User: The target is BolA-like protein 3 from an arthropod, possibly just one domain of it.
Target sequence: MLTIVLKNFVLLFQLWRNSYHVFRSVSQITTKPETRISDILRREFPKATEIVVNDISGGCGAMFEIHLKAEEFNGLNTVKQHMKVNDVLKNEIKDMHGIRIYTQPVVPSK
Starting antibody Fv: VH: EVQLVESGGGLVQPGGSLRLSCAASGFNVRDDLMHWVRQAPGKGLEWVAVIYAKLGITAYADSVKGRFTISADTSKNTAYLQMNSLRAEDTAVYYCARDELDSPLGFDYWGQGTLVTVSS VL: DIQMTQSPSSLSASVGDRVTITCRASQDVGIHVAWYQQKPGKAPKLLIYSASSLHSGVPSRFSGSGSGTDFTLTISSLQPEDFATYYCQQLESLPLTFGQGTKVEIK

A model of the two together, with the target as the first chain:
Amino acid sequence: MLTIVLKNFVLLFQLWRNSYHVFRSVSQITTKPETRISDILRREFPKATEIVVNDISGGCGAMFEIHLKAEEFNGLNTVKQHMKVNDVLKNEIKDMHGIRIYTQPVVPSK
Amino acid sequence: EVQLVESGGGLVQPGGSLRLSCAASGFNVRDDLMHWVRQAPGKGLEWVAVIYAKLGITAYADSVKGRFTISADTSKNTAYLQMNSLRAEDTAVYYCARDELDSPLGFDYWGQGTLVTVSS
Amino acid sequence: DIQMTQSPSSLSASVGDRVTITCRASQDVGIHVAWYQQKPGKAPKLLIYSASSLHSGVPSRFSGSGSGTDFTLTISSLQPEDFATYYCQQLESLPLTFGQGTKVEIK
Repeated sequence: MLTIVLKNFVLLFQLWRNSYHVFRSVSQITTKPETRISDILRREFPKATEIVVNDISGGCGAMFEIHLKAEEFNGLNTVKQHMKVNDVLKNEIKDMHGIRIYTQPVVPSK
Repeated sequence: EVQLVESGGGLVQPGGSLRLSCAASGFNVRDDLMHWVRQAPGKGLEWVAVIYAKLGITAYADSVKGRFTISADTSKNTAYLQMNSLRAEDTAVYYCARDELDSPLGFDYWGQGTLVTVSS
Repeated sequence: DIQMTQSPSSLSASVGDRVTITCRASQDVGIHVAWYQQKPGKAPKLLIYSASSLHSGVPSRFSGSGSGTDFTLTISSLQPEDFATYYCQQLESLPLTFGQGTKVEIK
């Protein structure tokens, strides 16, 4: 009786710990949209000096505000800077209700 | 050699509709910004609309918002301006112009223009 | 909206004269200003982009300067073929806007 209970208790404890870690891993597999968007921008704008992504829909993932300062914008007007961000995020934007884009070149247009 | 050719202008009554075309060659309409600019007789240039056809992103001057629709057919390499609820103040020569996305250039290529006259 | 105000509205000058046309933006547009030449019955032609850069094929007598809100187009030695109307344009933000134009007439 005691030996069987000890074996079952150890086995249940190991299963509980594995389930808890699996639960935590599954939660982390669903990367927050802000992190996913930020990773895309960092990859596609390797000369960016500032990347900030905020969910402005109270955490619903419907609306985002993006701040991006990058050398890739040097010489481009604001319209073209914003179109390049839209181009980079085209697959993410289709699932949003809205996006606010603030861009800045690293070398200001004099 | 980049070319833009507008067509579809004509005489139309107030409240009527007209569709302008801008046939492009020498570049892909899909990859750049395409604009419509109008000029009333004896007046200056007025920006009307822009499209980024690759993503279907558009913007409009307040004077035409809700009445005009810019679009593109990338398979025909052609941009369009659908003009509805036309008014006398819409009478103008309408130009299409290219604005290359990856350059600091302004509108480097323009069509010859097509005249739209809105008159009773 | 950013308003572009050109000055003068018209001017008369002789062949060989130096001509200066100014444009003021109601807000800071950086260097994102273009200048166009338009002759009667023709489409506009790009002269200057990024406030001061000469477009390919444009004669070197044309030059542009400025940043922020104040911009200038200069023709160093006016030629008979420079009879036209000139427009500035801001390209910084939507809606894109043109100045009202400056008609240059040759005496």
What is the site like?

Advisor: It comprises a helical stretch from Val79 to Lys90, the preceding loop, and the tail residues Ser109 and Lys110. All structures and binding outcomes here come from prediction, not measurement. H: and L: mark the binder's heavy and light chains, target residues have no prefix, and numbering is sequential along each chain.

User: Is H:tyrosine 52 to asparagine with H:serine 103 to proline predicted to weaken binding?

Advisor: No, comparable binding is predicted. Neither the start nor this candidate, altered in CDR-H2 and CDR-H3, docks convincingly, so contacts cannot be compared. The start remains the running best.

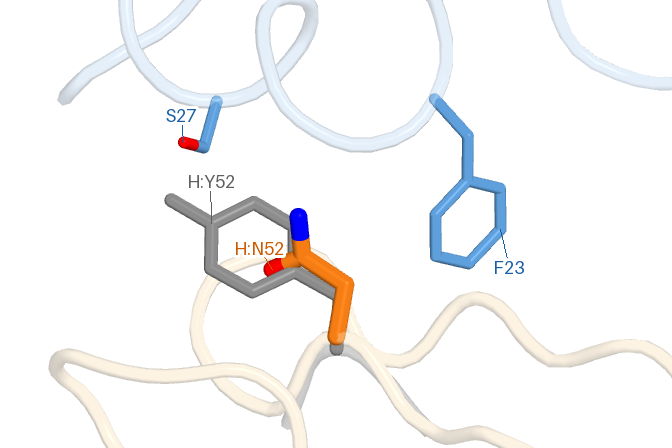
H:tyrosine 52 to asparagine, with the old side chain gray, the new one orange, and target Phe23 and Ser27 blue. In every panel, a dashed line is a polar contact in that particular model; the description keeps to bonds found in a majority of the models.

User: Does L:histidine 32 to valine enhance predicted binding?

Advisor: No, it reduces predicted binding. The binder's placement is uncertain before and after this CDR-L1 change, leaving the loss unexplained.

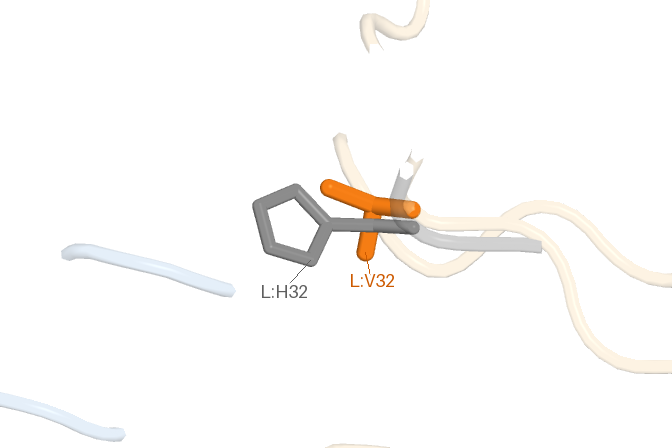
L:histidine 32 to valine, with no target residue close enough to draw.

User: Say what H:proline 104 to glycine with L:serine 93 to asparagine does to the interaction.

Advisor: It greatly tightens the predicted interaction, making this candidate the running best. A defined pose emerges: H:Gly104 in CDR-H3 grazes Gly75 and Leu76, while L:Asn93 in CDR-L3 brushes Thr78 and Val79. Such light contacts hardly explain the gain. Glycine may free its loop to fit, but neither change can be credited alone.

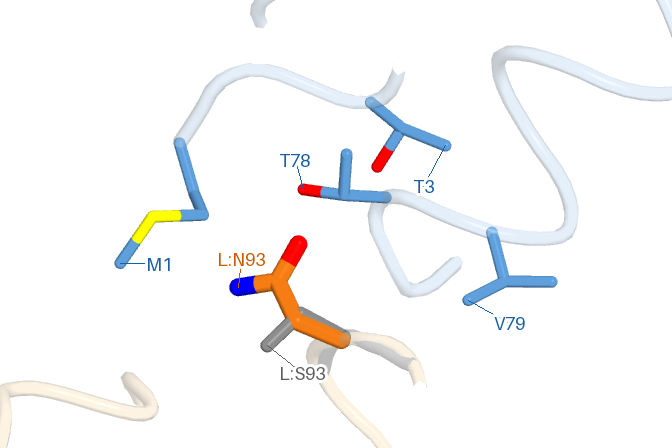
L:serine 93 to asparagine, with target Met1, Thr3, Thr78 and Val79.

User: Would L:glutamate 92 to tyrosine be expected to weaken binding?

Advisor: Yes, much weaker binding is expected. The CDR-L3 glutamate hydrogen-bonds to Thr78, including its backbone, whereas tyrosine leaves no reliable pose. A bulky ring probably cannot replace the carboxylate against this loop.

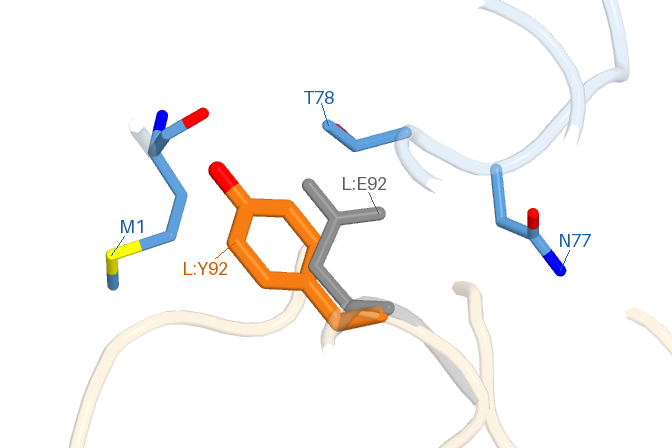
L:glutamate 92 to tyrosine, with target Met1, Asn77 and Thr78.

User: Does L:valine 29 to isoleucine enhance modelled binding?

Advisor: No, predicted binding falls. Neither residue keeps a steady hold on the target from this CDR-L1 position. L:Ser67 gains a hydrogen bond to the Lys110 backbone, so the contacts do not explain the decline.

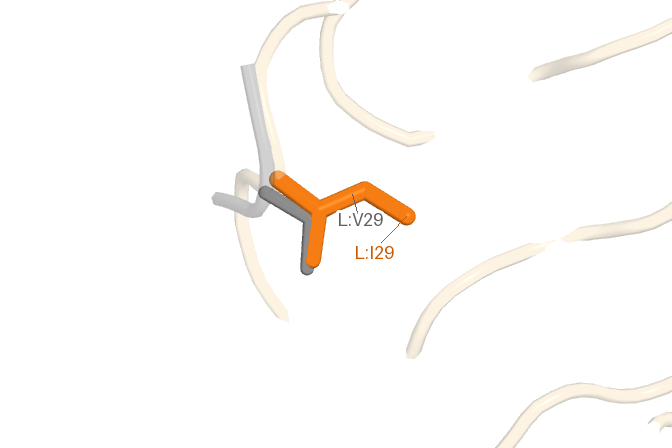
L:valine 29 to isoleucine, with no target residue in drawing range.

User: What does H:isoleucine 57 to valine with L:isoleucine 31 to threonine do to the interaction?

Advisor: It loosens the modelled interaction sharply. In CDR-H2, H:Ile57 rests against Met83 and Asn86, while the shorter valine reaches only Met83. In CDR-L1, threonine preserves the packing on Ser109 and Lys110 and adds a hydrogen bond to the Ser109 backbone. Lost hydrophobic bulk may outweigh that bond, though either change could be responsible.

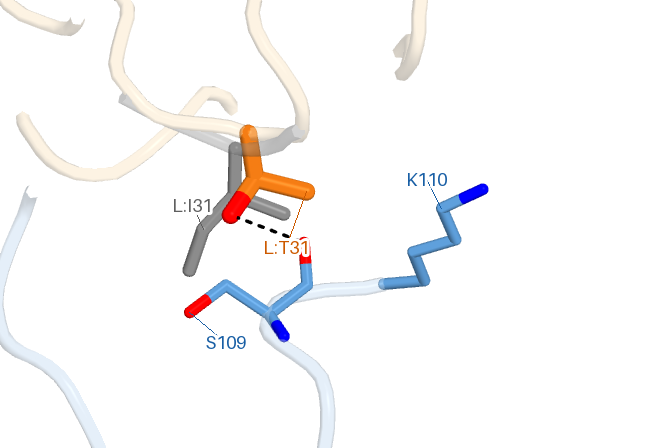
L:isoleucine 31 to threonine, with target Ser109 and Lys110.

User: Is the candidate with H:leucine 33 to phenylalanine and H:leucine 55 to phenylalanine expected to bind less well than the running best?

Advisor: Yes, far weaker binding is predicted. H:Leu33 in CDR-H1 lies against Met83, and H:Leu55 in CDR-H2 against Asn86, Asp87 and Lys90. With both rings present, the docking becomes uncertain, perhaps because one or both crowd the helix.

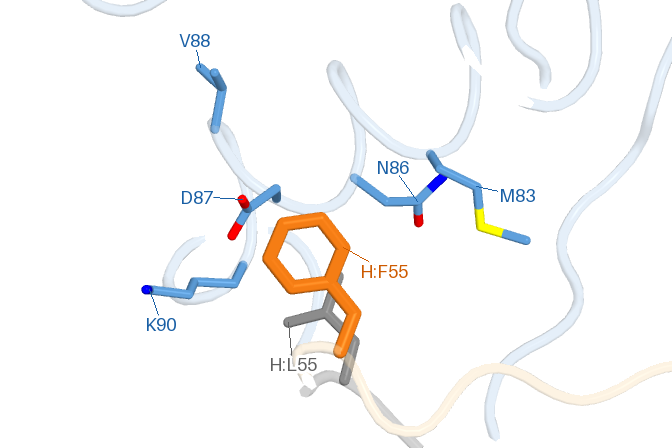
H:leucine 55 to phenylalanine, with target Met83, Asn86, Asp87, Val88 and Lys90.

User: Does H:lysine 54 to valine enhance computed binding?

Advisor: No, it greatly reduces predicted binding. This CDR-H2 lysine packs against Asp87 and forms a salt bridge with it, despite the like charge of nearby Lys90. Valine yields no dependable pose, suggesting that lysine's reach and attraction outweigh that repulsion.

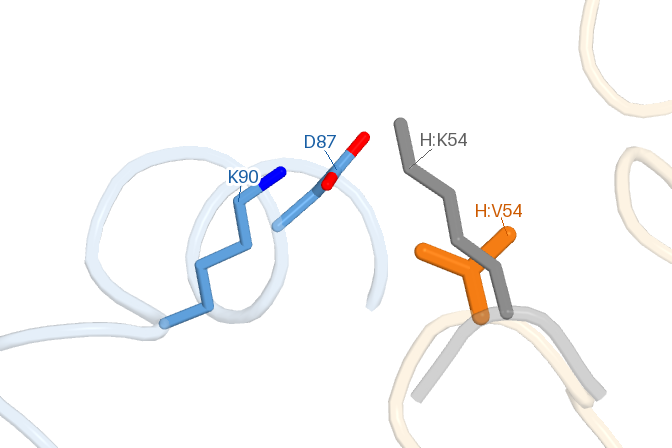
H:lysine 54 to valine, with target Asp87 and Lys90.

User: Say what H:leucine 101 to phenylalanine with L:asparagine 93 to glycine does.

Advisor: It loosens the predicted interaction severely. H:Leu101 in CDR-H3 nestles against Lys80 and Met83, and L:Asn93 skims Thr78 and Val79, but the candidate has no clear placement. An oversized ring or a floppier CDR-L3 could be the cause.

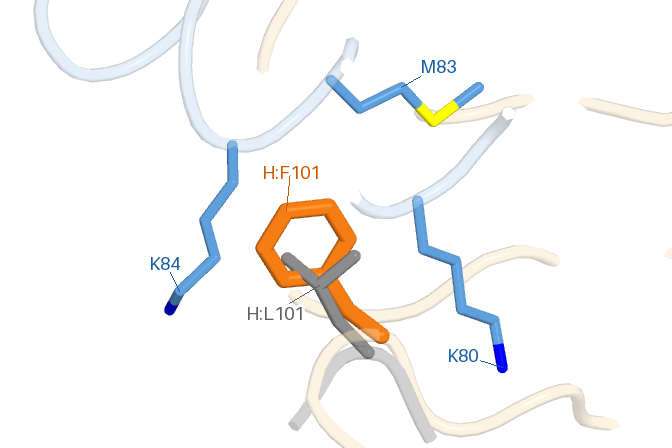
H:leucine 101 to phenylalanine, with target Lys80, Met83 and Lys84.

User: Would H:tyrosine 52 to phenylalanine be expected to weaken binding?

Advisor: Yes, much weaker binding is expected. Tyrosine leans on Met83 and hydrogen-bonds to Asp87. Phenylalanine lacks only the hydroxyl, yet the pose becomes unreliable, which suggests that this bond helps anchor the binder on the helix.

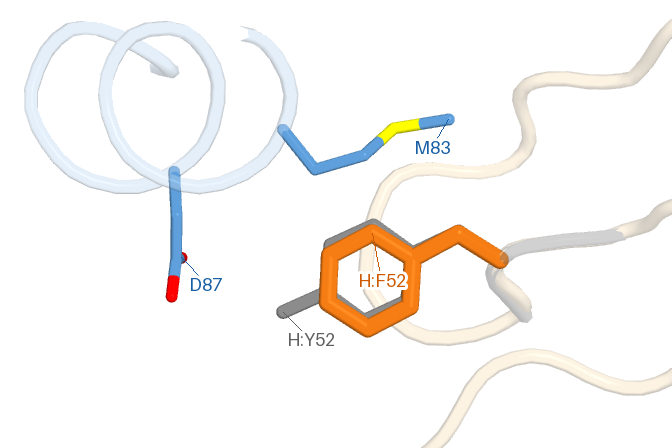
H:tyrosine 52 to phenylalanine, with target Met83 and Asp87.

User: Does L:glutamate 92 to leucine enhance predicted binding?

Advisor: No, computed binding drops steeply. Leucine's side chain cannot reproduce glutamate's hydrogen bonds to Thr78, and no convincing pose remains. Since tyrosine also fares badly, the carboxylate seems to matter more than size.

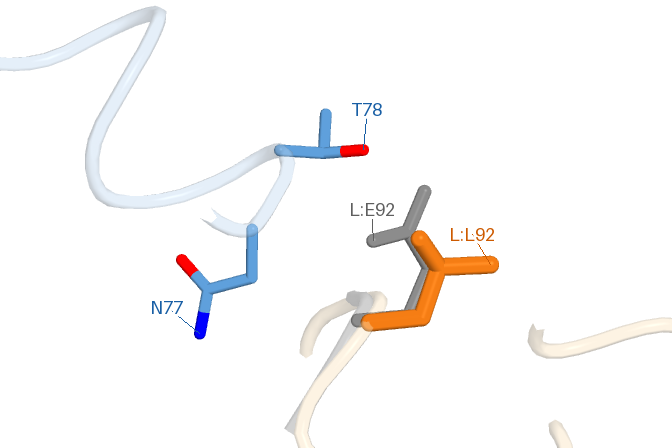
L:glutamate 92 to leucine, with target Asn77 and Thr78.

User: What does H:tyrosine 52 to lysine do to the interaction?

Advisor: It loosens the predicted interaction. The pose shifts: in place of tyrosine's contacts with Met83 and Asp87, lysine meets Phe23 and hydrogen-bonds to the Arg24 backbone. L:Ile31 also loses Lys110. Holding the helix seems to call for both ring and hydroxyl.

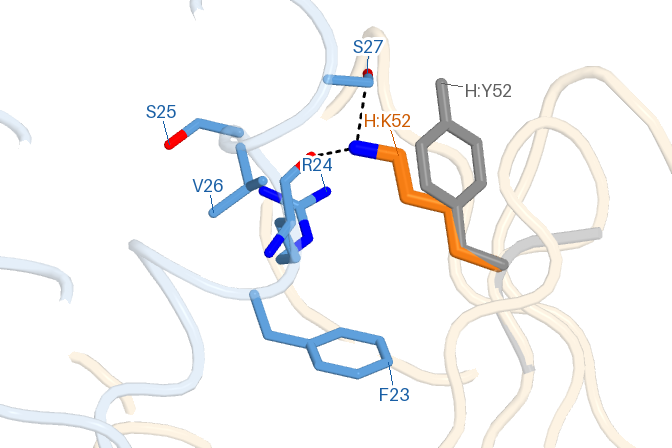
H:tyrosine 52 to lysine, with target Phe23 through Ser27.

User: Is H:leucine 55 to serine with L:histidine 32 to isoleucine expected to weaken binding?

Advisor: Yes, far weaker binding is predicted. Serine still touches Asp87 and adds a hydrogen bond to it, but gives up Asn86 and Lys90. Isoleucine keeps histidine's contact with Asn77 but loses Leu76. Elsewhere, H:Tyr52 gains packing on Asp87, H:Lys54 parts from Lys90, and H:Leu101 loses Met83. Thinner packing overall may be the cost, though the changes cannot be separated.

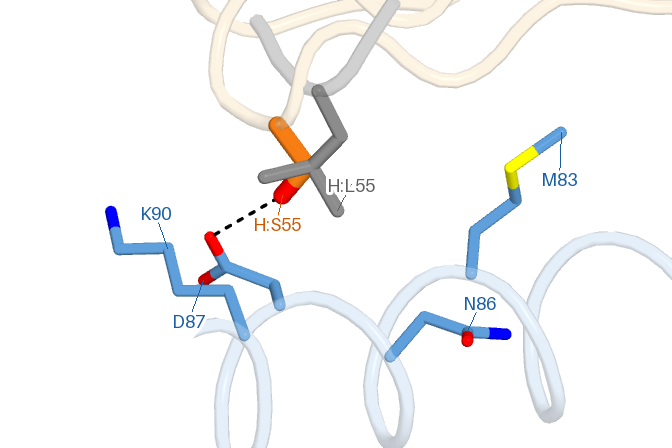
H:leucine 55 to serine, with target Met83, Asn86, Asp87 and Lys90.

User: Does L:proline 95 to arginine enhance modelled binding?

Advisor: Yes, it enhances predicted binding and joins the running best. Neither residue contacts the target consistently from this CDR-L3 position, so the effect is probably indirect. H:Tyr52 gains packing on Asp87, as does H:Leu101 on Lys84, and H:Lys54 escapes the like charge of Lys90. Against that, H:Arg30 approaches Lys90, H:Leu55 loses Lys90, and H:Ile57 loses Asn86.

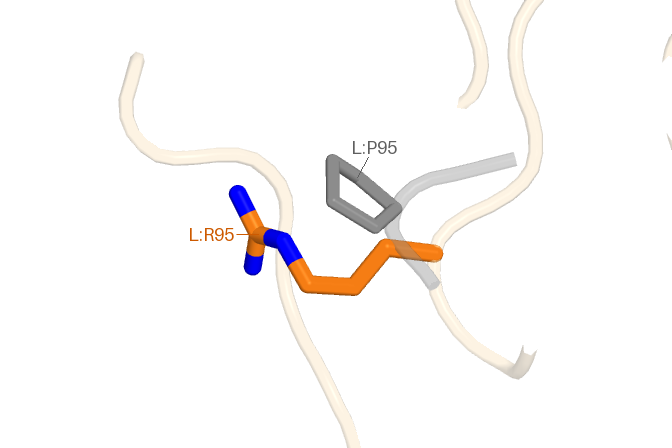
L:proline 95 to arginine, with no target residue near enough to show.

User: Say what L:valine 29 to isoleucine does on this background.

Advisor: It tightens the predicted interaction and is kept. Both residues merely graze Lys110, so contacts offer little explanation. The same change is unfavorable without L:Arg95, suggesting that its effect depends on how the light-chain loops sit.

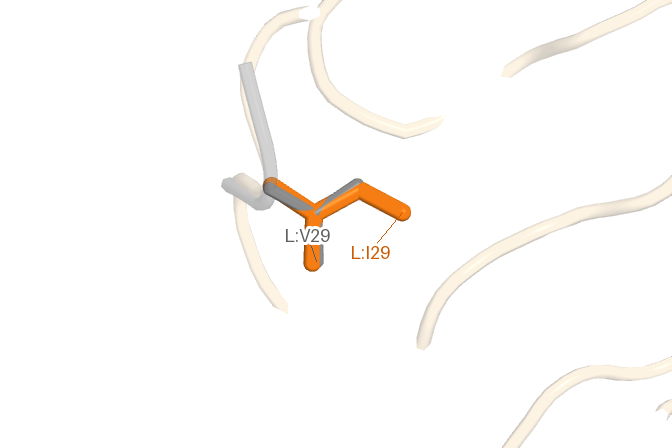
L:valine 29 to isoleucine, with no target residue close enough to appear.

User: Which design is best overall?

Advisor: The one combining H:proline 104 to glycine, L:serine 93 to asparagine, L:proline 95 to arginine and L:valine 29 to isoleucine. It has a confidently modelled interface and is predicted to bind far better than the start.
Its sequence: VH: EVQLVESGGGLVQPGGSLRLSCAASGFNVRDDLMHWVRQAPGKGLEWVAVIYAKLGITAYADSVKGRFTISADTSKNTAYLQMNSLRAEDTAVYYCARDELDSGLGFDYWGQGTLVTVSS VL: DIQMTQSPSSLSASVGDRVTITCRASQDIGIHVAWYQQKPGKAPKLLIYSASSLHSGVPSRFSGSGSGTDFTLTISSLQPEDFATYYCQQLENLRLTFGQGTKVEIK

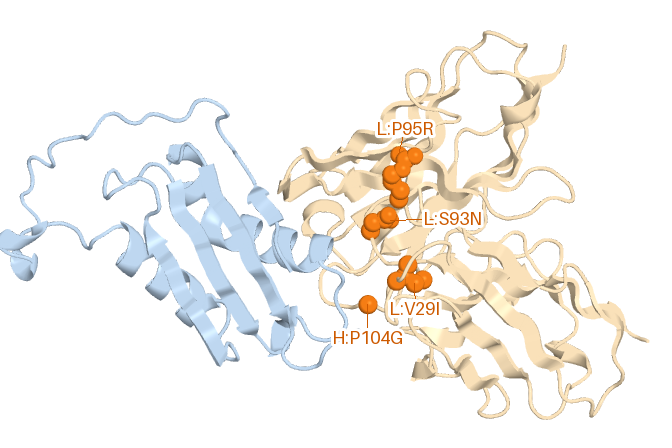
The whole complex, with the target pale blue, the binder pale orange and the changed side chains as orange spheres.

User: What does this target want from a binder?

Advisor: The predictions favor aliphatic side chains around Met83, supplied by H:Leu33, H:Leu55, H:Ile57 and H:Leu101. H:Tyr52 adds its ring there and hydrogen-bonds to Asp87, against which H:Lys54 also rests.

They also favor acids facing the target's lysines: in the final model, H:Asp99 pairs with Lys80, H:Asp102 with Lys84, and L:Glu92 with Lys110. The CDR-H3 backbone hydrogen-bonds to Lys80 and the CDR-L3 backbone to Asn77, while L:Ile31 and L:His32 hold Ser109.

They argue against removing the H:Tyr52 hydroxyl or the charged side chains of H:Lys54 and L:Glu92. Enlarging or trimming the aliphatic cluster also looks risky, though that evidence comes from paired changes. The predicted gains lie at loop positions with little direct target contact, where a change's value can depend on the others present.